# Mutating a minibinder against shikimate kinase

The target was shikimate kinase from Phascolarctobacterium.

Target sequence: MKNIVLIGMPGCGKSTFGKRMAKRLQLPFYDADTVLEEREQRTIKAFFAESEDAFRAAETRTLAYLAECDGAVIATGGGAVKRAENMELLKRGGVVVFIDRKPENIIGCIAGDARPLLAADKQKLYTLYNERIALYRRYADYTIDNNGDFGRVLHELLNIAAKLEG

Starting binder: MSEEARKNLRERFSGVSDEILKLVEEYADKLIKRGASYDTLFELYAEAHDAEEEKARVGAEEAIRRFRKWLEKQLQ

The two are predicted to dock like this:
Amino acid sequence: MKNIVLIGMPGCGKSTFGKRMAKRLQLPFYDADTVLEEREQRTIKAFFAESEDAFRAAETRTLAYLAECDGAVIATGGGAVKRAENMELLKRGGVVVFIDRKPENIIGCIAGDARPLLAADKQKLYTLYNERIALYRRYADYTIDNNGDFGRVLHELLNIAAKLEG
Amino acid sequence: MSEEARKNLRERFSGVSDEILKLVEEYADKLIKRGASYDTLFELYAEAHDAEEEKARVGAEEAIRRFRKWLEKQLQ
């Protein structure tokens, strides 16, 4: 069975829906960032303190490992699409699903928990979205609109998985 | 967590019966007092959605019993 690879912005729901999807399908779920920290025995924060390139190299190693799974749900980091190598590895045995959540809705979720965001922090999220949206769309085999009802989004994800079992 | 944000979260979960929603709200109130995040509350509502669907498989009484047991573990 092909892997189901979830891509999208930070805060788009990759882990939330990935875990639910995996539970419903009785498949293993992996969060690539969690697996990275476990396998490297080093935090993502520590990698970035060294350099972004150090983190991206570790990310590629982790995704190469995860790409060898057979029928897993894999939630990727928001920047995994920045390296074409990552996407080539993941597409070899997997189907890529872009979970599209608009920046304004991601901001709304953050604002509900945290102190009010500074205008600069909000602008960074819009800048990131604008920089990456073409990459998410380029690599996606399927796109899921995650700006509406939970049940509908989950149903669409499960329908994609059902097509792959055939 | 603001009242508006909580209302907007709830609106994303249109298929949950009043009886299960009442349980969610009770436990959400407790978790918010303990500093729970939006994501934690989202998981409560998502599990409630799953419990609602479970009614068809195991019956309403058993689905609610399992959901209440799950909720109790979230406070530990």

All structures and binding changes described here were predicted by computation, not observed in experiments.

## Glutamine at 43 and lysine at 46

The first variant put glutamine in place of the binder's Glu43 and lysine in place of Ala46, both on helix 3. Glu43 had formed a salt bridge with target Arg20, and Ala46 had rested against that arginine and target Phe150. Predicted binding was greatly reduced, and no reliable pose emerged. Removing an acid while adding a positive charge beside the arginine probably created repulsion.

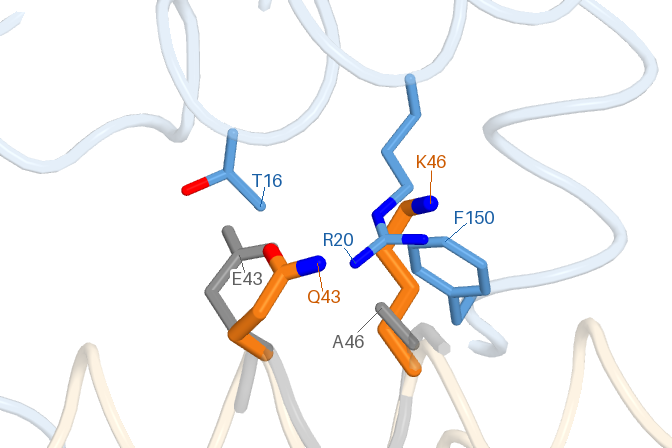
Gln43 and Lys46 overlaid on the earlier pose near target Thr16, Arg20 and Phe150, with old side chains gray, new ones orange and target residues blue. Each close-up shows one of several predicted models, with close polar atoms joined by dashes; the text counts only contacts that most of the models share.

## Asparagine at 47

Asparagine went in place of Glu47, another salt-bridge partner of target Arg20. This variant ranked better and became the working design. Asn47 only grazed the arginine, while binder Phe42 gained contact with target Gly13. The contacts did not readily explain why giving up a salt bridge was favorable.

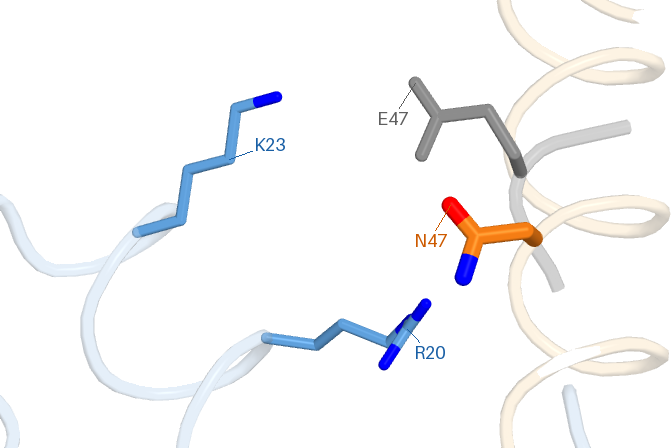
Asparagine in place of Glu47, with target Arg20 and Lys23.

## Leucine at 42 and proline at 53

Leucine in place of Phe42 came with proline in place of Glu53. The ring had nestled among target Gly13, Thr16, Phe17 and Phe150, and the acid had paired with target Arg24. The variant ranked far worse and could not be placed with confidence. Lost aromatic packing, a lost salt bridge or proline's disruption of the helix could each have been responsible.

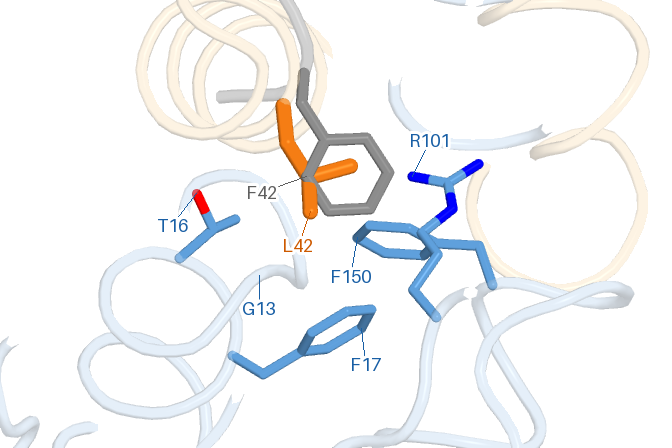
Leucine in place of Phe42, with target Gly13, Thr16, Phe17 and Phe150.

## Glutamate at 32

On helix 2, glutamate went in place of Ile32, which had no consistent target contact. Predicted binding was essentially unchanged, and the mutation was not kept. Glu32 found no steady partner either, which probably explained the indifference, although binder Phe42 lost contact with target Gly13.

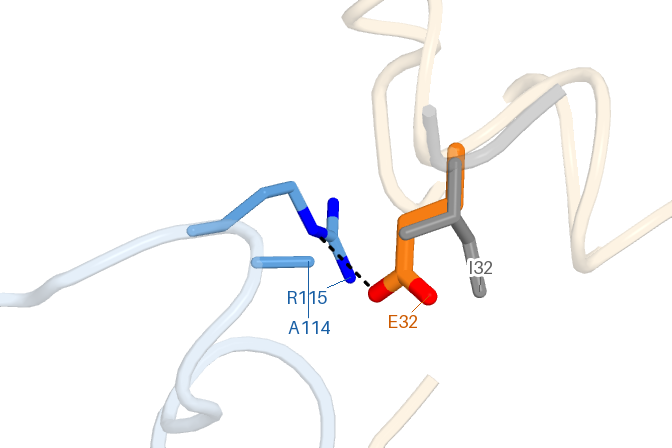
Glutamate in place of Ile32, with target Ala114 and Arg115.

## Tyrosine at 1 and arginine at 13

This variant had tyrosine in place of Met1, which had brushed target Asp113, and arginine in place of Phe13, a loop residue lying against target Phe150. It underperformed badly in silico and gave no dependable pose. A charge beside the target's ring may have been unwelcome, but neither mutation was tested alone.

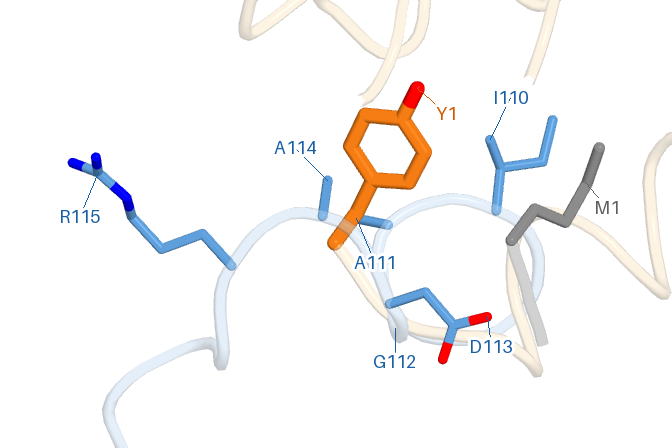
Tyrosine in place of Met1, overlaid on the earlier pose beside target Ile110 through Arg115.

## Glutamine at 12 and glycine at 46

Glutamine went in place of Arg12 on helix 1, and glycine in place of Ala46. Arg12 had hydrogen-bonded to target Asn146 and the backbones of Gly148 and Phe150, but sat near the positive target Arg101. Ala46 had touched target Arg20 and Phe150.

Predicted binding was improved, and both mutations entered the working design. Gln12 kept those hydrogen bonds and added one to target Arg101, plausibly turning repulsion into attraction. The backbone of Gly46 bonded to target Arg20, so either mutation could have contributed.

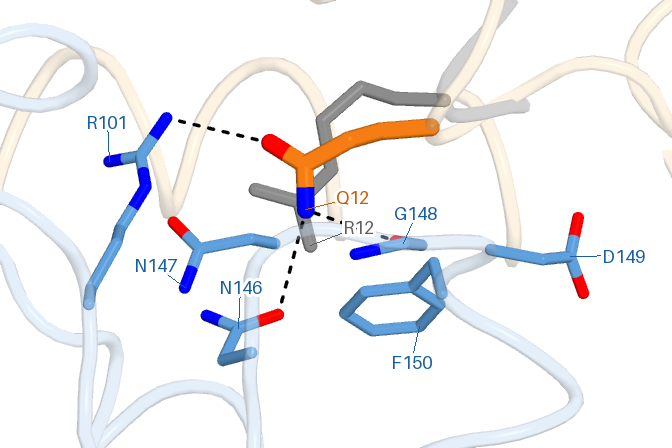
Glutamine in place of Arg12, with target Arg101 and Asn146 through Phe150.

## Arginine at 38 and serine at 46

Next came arginine in place of Tyr38 on helix 3 and serine in place of Gly46. The tyrosine had packed against target Ile106, Ile110 and Leu125, and the glycine backbone had bonded to target Arg20. The pair was expected to hurt severely, and its pose was uncertain. Forcing a charge into a hydrophobic patch was one likely cause.

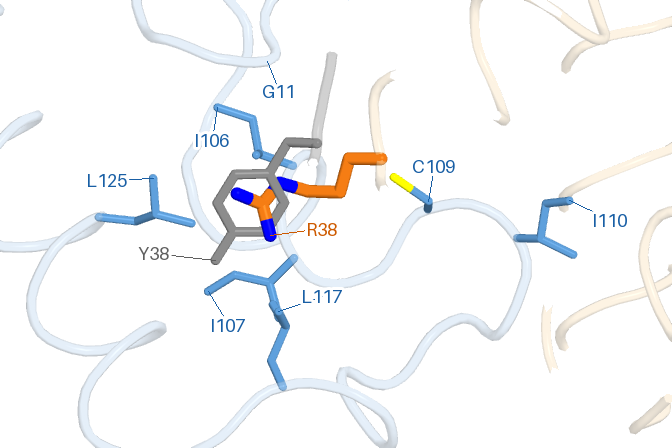
Arginine in place of Tyr38, with target Ile106, Ile110 and Leu125.

## Threonine at 9 and glutamate at 38

Threonine went in place of Leu9, which had contacted target Cys109 from helix 1, and glutamate in place of Tyr38 in the hydrophobic patch. The variant ranked worse. Thr9 only skimmed target Gly108 and Cys109, while Glu38 retained target Ile106 and Ile110 but lost Leu125. Both mutations removed nonpolar surface and may have shared the cost.

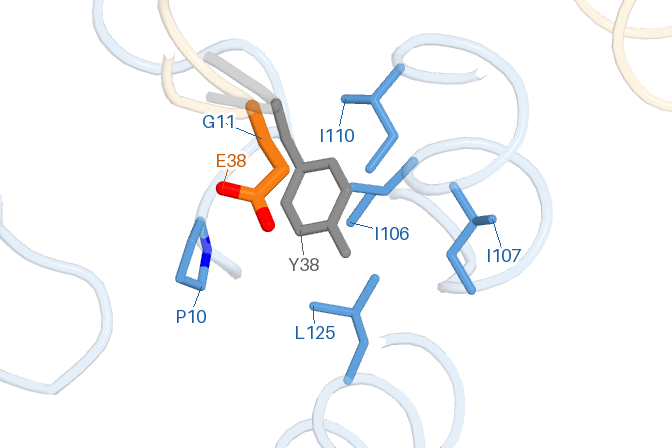
Glutamate in place of Tyr38, with target Ile106, Ile110 and Leu125.

## Arginine at 12 and proline at 36

Arginine in place of Gln12 was combined with proline in place of the loop residue Ala36. The glutamine had bonded to target Arg101, Asn146, Gly148 and Phe150, and the alanine backbone to target Arg115. Predicted binding was sharply reduced, with no trustworthy pose. Renewed repulsion was a plausible cause, as was proline's constrained backbone, which lacks an amide hydrogen.

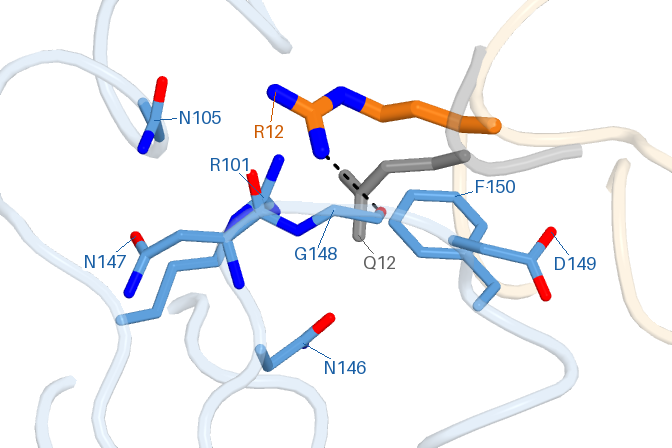
Arginine in place of Gln12, with target Arg101, Asn105 and Asn146 through Phe150.

## Lysine at 11 and leucine at 13

Lysine went in place of Glu11, which had grazed target Asp149, and leucine in place of Phe13, which had leaned on target Phe150. The variant outperformed the working design in silico and replaced it. Lys11 packed against target Gly148, Leu13 made only glancing contacts, and binder Asn8 traded target Asn105 for Gly108 and Cys109. A more suitable charge near the aspartate, or a smaller loop residue, may have let helix 1 settle differently.

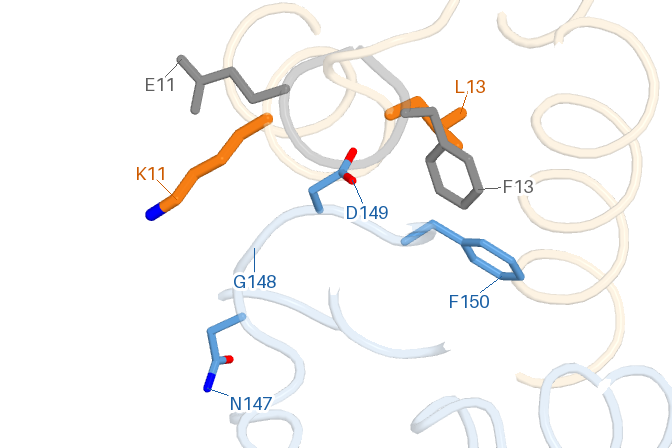
Lysine in place of Glu11 and leucine in place of Phe13, with target Asn147 through Phe150.

## Histidine at 8 and arginine at 14

Histidine in place of Asn8 came with arginine in place of Ser14. Asn8 had hydrogen-bonded to the backbone of target Gly108, and Ser14, in the loop, to target Asp149. The variant ranked about the same and was set aside. His8 packed against target Gly108 and Cys109 without the hydrogen bond, while Arg14 formed a salt bridge with the aspartate. Gains and losses may have cancelled.

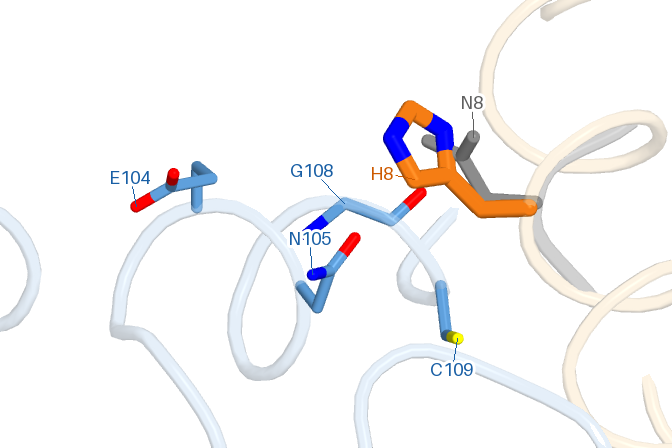
Histidine in place of Asn8, with target Asn105, Gly108 and Cys109.

## Leucine at 38

Leucine alone went in place of Tyr38, which by now lay against target Ile106, Leu118 and Leu125. Predicted binding was much reduced. Leu38 touched target Cys109 and Ile110 instead, and binder Asp39 lost its bond to the backbone of target Gly11. Hydrophobicity was apparently insufficient without the ring's reach and shape.

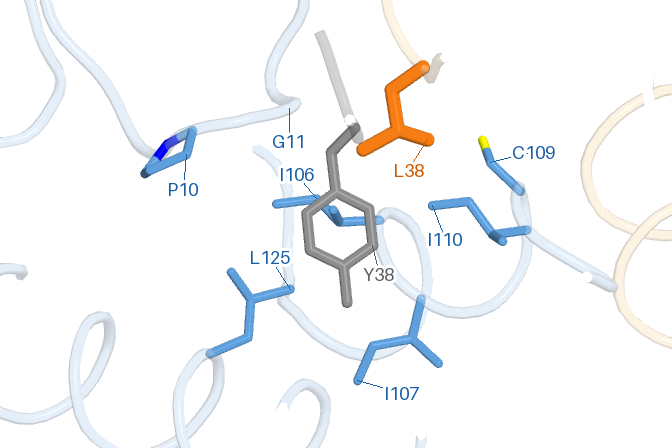
Leucine in place of Tyr38, with target Ile106, Cys109, Ile110 and Leu125.

## Alanine at 49

Alanine went in place of His49, which had rested on target Phe150 from helix 3. The mutation was expected to hurt. Ala49 still touched that ring, though a methyl group presumably covered less of it, and binder Asn8 lost its hold on target Gly108 and Cys109.

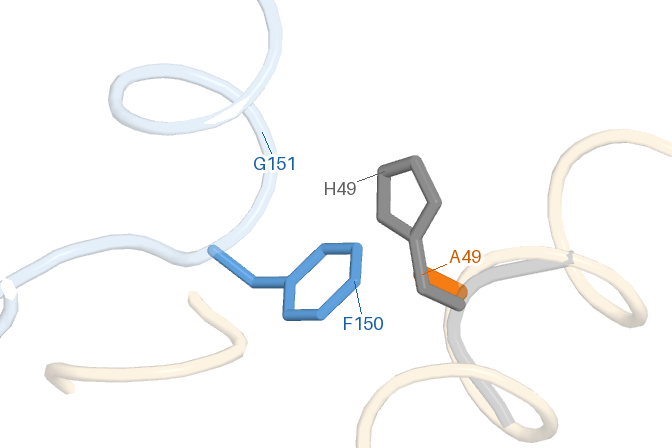
Alanine in place of His49, with target Phe150 and Gly151.

## Aspartate at 43 and serine at 46

This variant put aspartate in place of Glu43 and serine in place of Gly46. Glu43 had bonded to target Thr16 and formed salt bridges with target Lys19 and Arg20, and the glycine backbone had bonded to the same arginine. It ranked far worse. Asp43 kept only the threonine hydrogen bond, while Ser46 added a bond to the arginine. The shorter acid probably could not reach the positive charges, though serine may also have carried a cost.

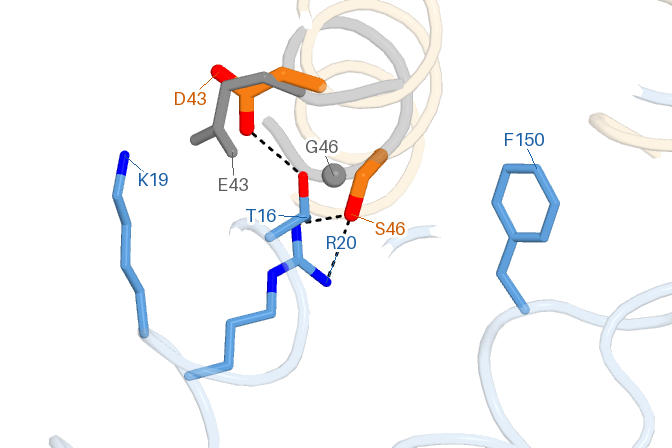
Aspartate in place of Glu43 and serine in place of Gly46, with target Thr16, Lys19 and Arg20.

## Arginine at 12 and phenylalanine at 13

Arginine went in place of Gln12, the partner of target Arg101, and phenylalanine in place of Leu13, which had brushed target Asp149 and Phe150. In silico, the pair underperformed by a wide margin. Both residues packed more extensively, but Arg12 again sat near the target arginine, and binder Asn8 lost its contacts. The extra packing evidently did not compensate.

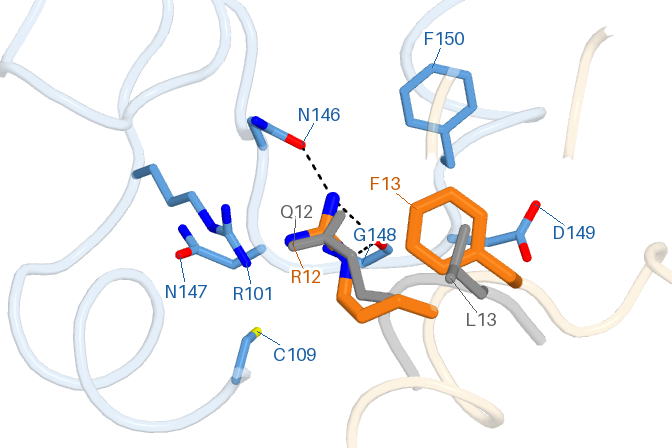
Arginine in place of Gln12 and phenylalanine in place of Leu13, with target Arg101 and Asn146 through Phe150.

## Arginine at 12

Arginine in place of Gln12 was then tried alone, amid the glutamine's bonds to target Arg101, Asn146, Gly148 and Phe150. The variant ranked worse. Arg12 bonded to target Asn105 and kept the Phe150 backbone bond, but lost the others and lay close to a like charge. This isolated glutamine's advantage, and the larger drop with Phe13 suggested that Leu13 mattered too.

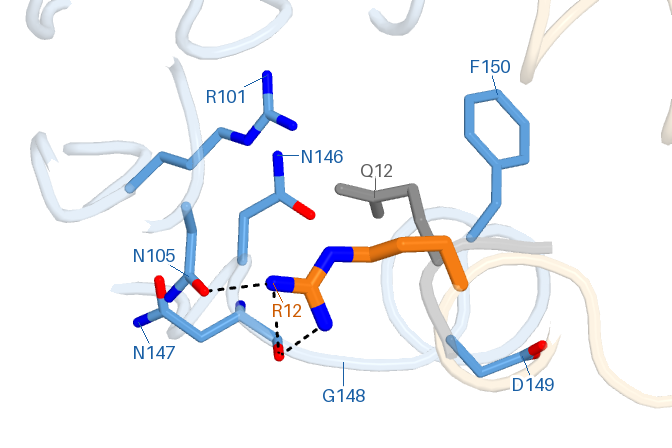
Arginine in place of Gln12, with target Arg101, Asn105 and Asn146 through Phe150.

## Arginine at 47

Arginine went in place of Asn47, which had lightly touched target Arg20. Predicted binding was about level, so asparagine stayed. Arg47 made similarly marginal contact. The earlier gain here may therefore have come from removing glutamate rather than from anything particular to asparagine.

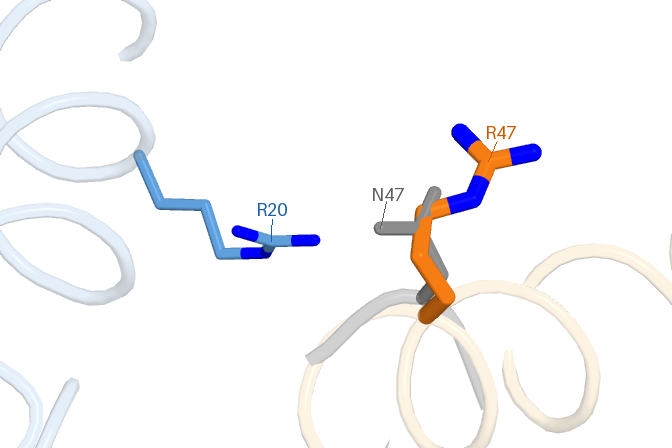
Arginine in place of Asn47, with target Arg20.

## Lysine at 38 and serine at 39

Lysine in place of Tyr38 came with serine in place of Asp39. The ring had contacted target Ile106, Leu118 and Leu125, and the acid had bonded to the backbone of target Gly11. Together the mutations were expected to hurt greatly. The binder shifted, with Lys38 against target Ala111 and Arg115 and Ser39 lacking a steady partner. Losing these neighboring anchors probably unseated it.

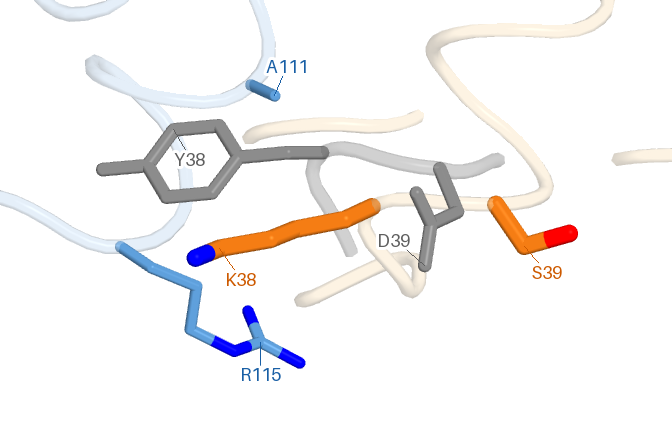
Lysine in place of Tyr38 and serine in place of Asp39 near target Ala111 and Arg115, with the old binder overlaid on the new pose.

## The final design and what the predictions favored

The best design carried Lys11, Gln12, Leu13, Gly46 and Asn47. It ranked far better than the start, with a confidently predicted interface.

Final binder: MSEEARKNLRKQLSGVSDEILKLVEEYADKLIKRGASYDTLFELYGNAHDAEEEKARVGAEEAIRRFRKWLEKQLQ

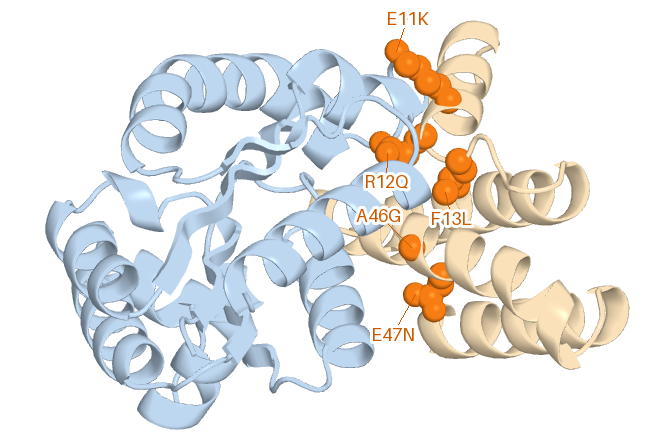
The final complex, with the target pale blue, the binder pale orange and side chains that differ from the start as orange spheres.

The predictions favored ring side chains along binder helix 3: Tyr38 against target Ile106, Leu118 and Leu125, Phe42 beside target Phe17 and Phe150, and His49 on target Phe150. Single mutations supported Tyr38 and His49, whereas Phe42 was changed only in a pair. Acids at binder positions 43, 50 and 53 met the target's basic Lys19, Arg20 and Arg24, and position 43 seemed to need glutamate's length.

On helix 1, the preference was for a neutral hydrogen-bonding residue at 12, facing target Arg101. Binder Lys11, Leu13 and Gly46 were favored in combinations, and position 47 accepted asparagine or arginine over glutamate. The predictions argued against positive charge at 12 and smaller side chains at 38 or 49. Less certainly, since these came in pairs, they also disfavored charge at 38, lysine or serine at 46, and proline at 36 or 53.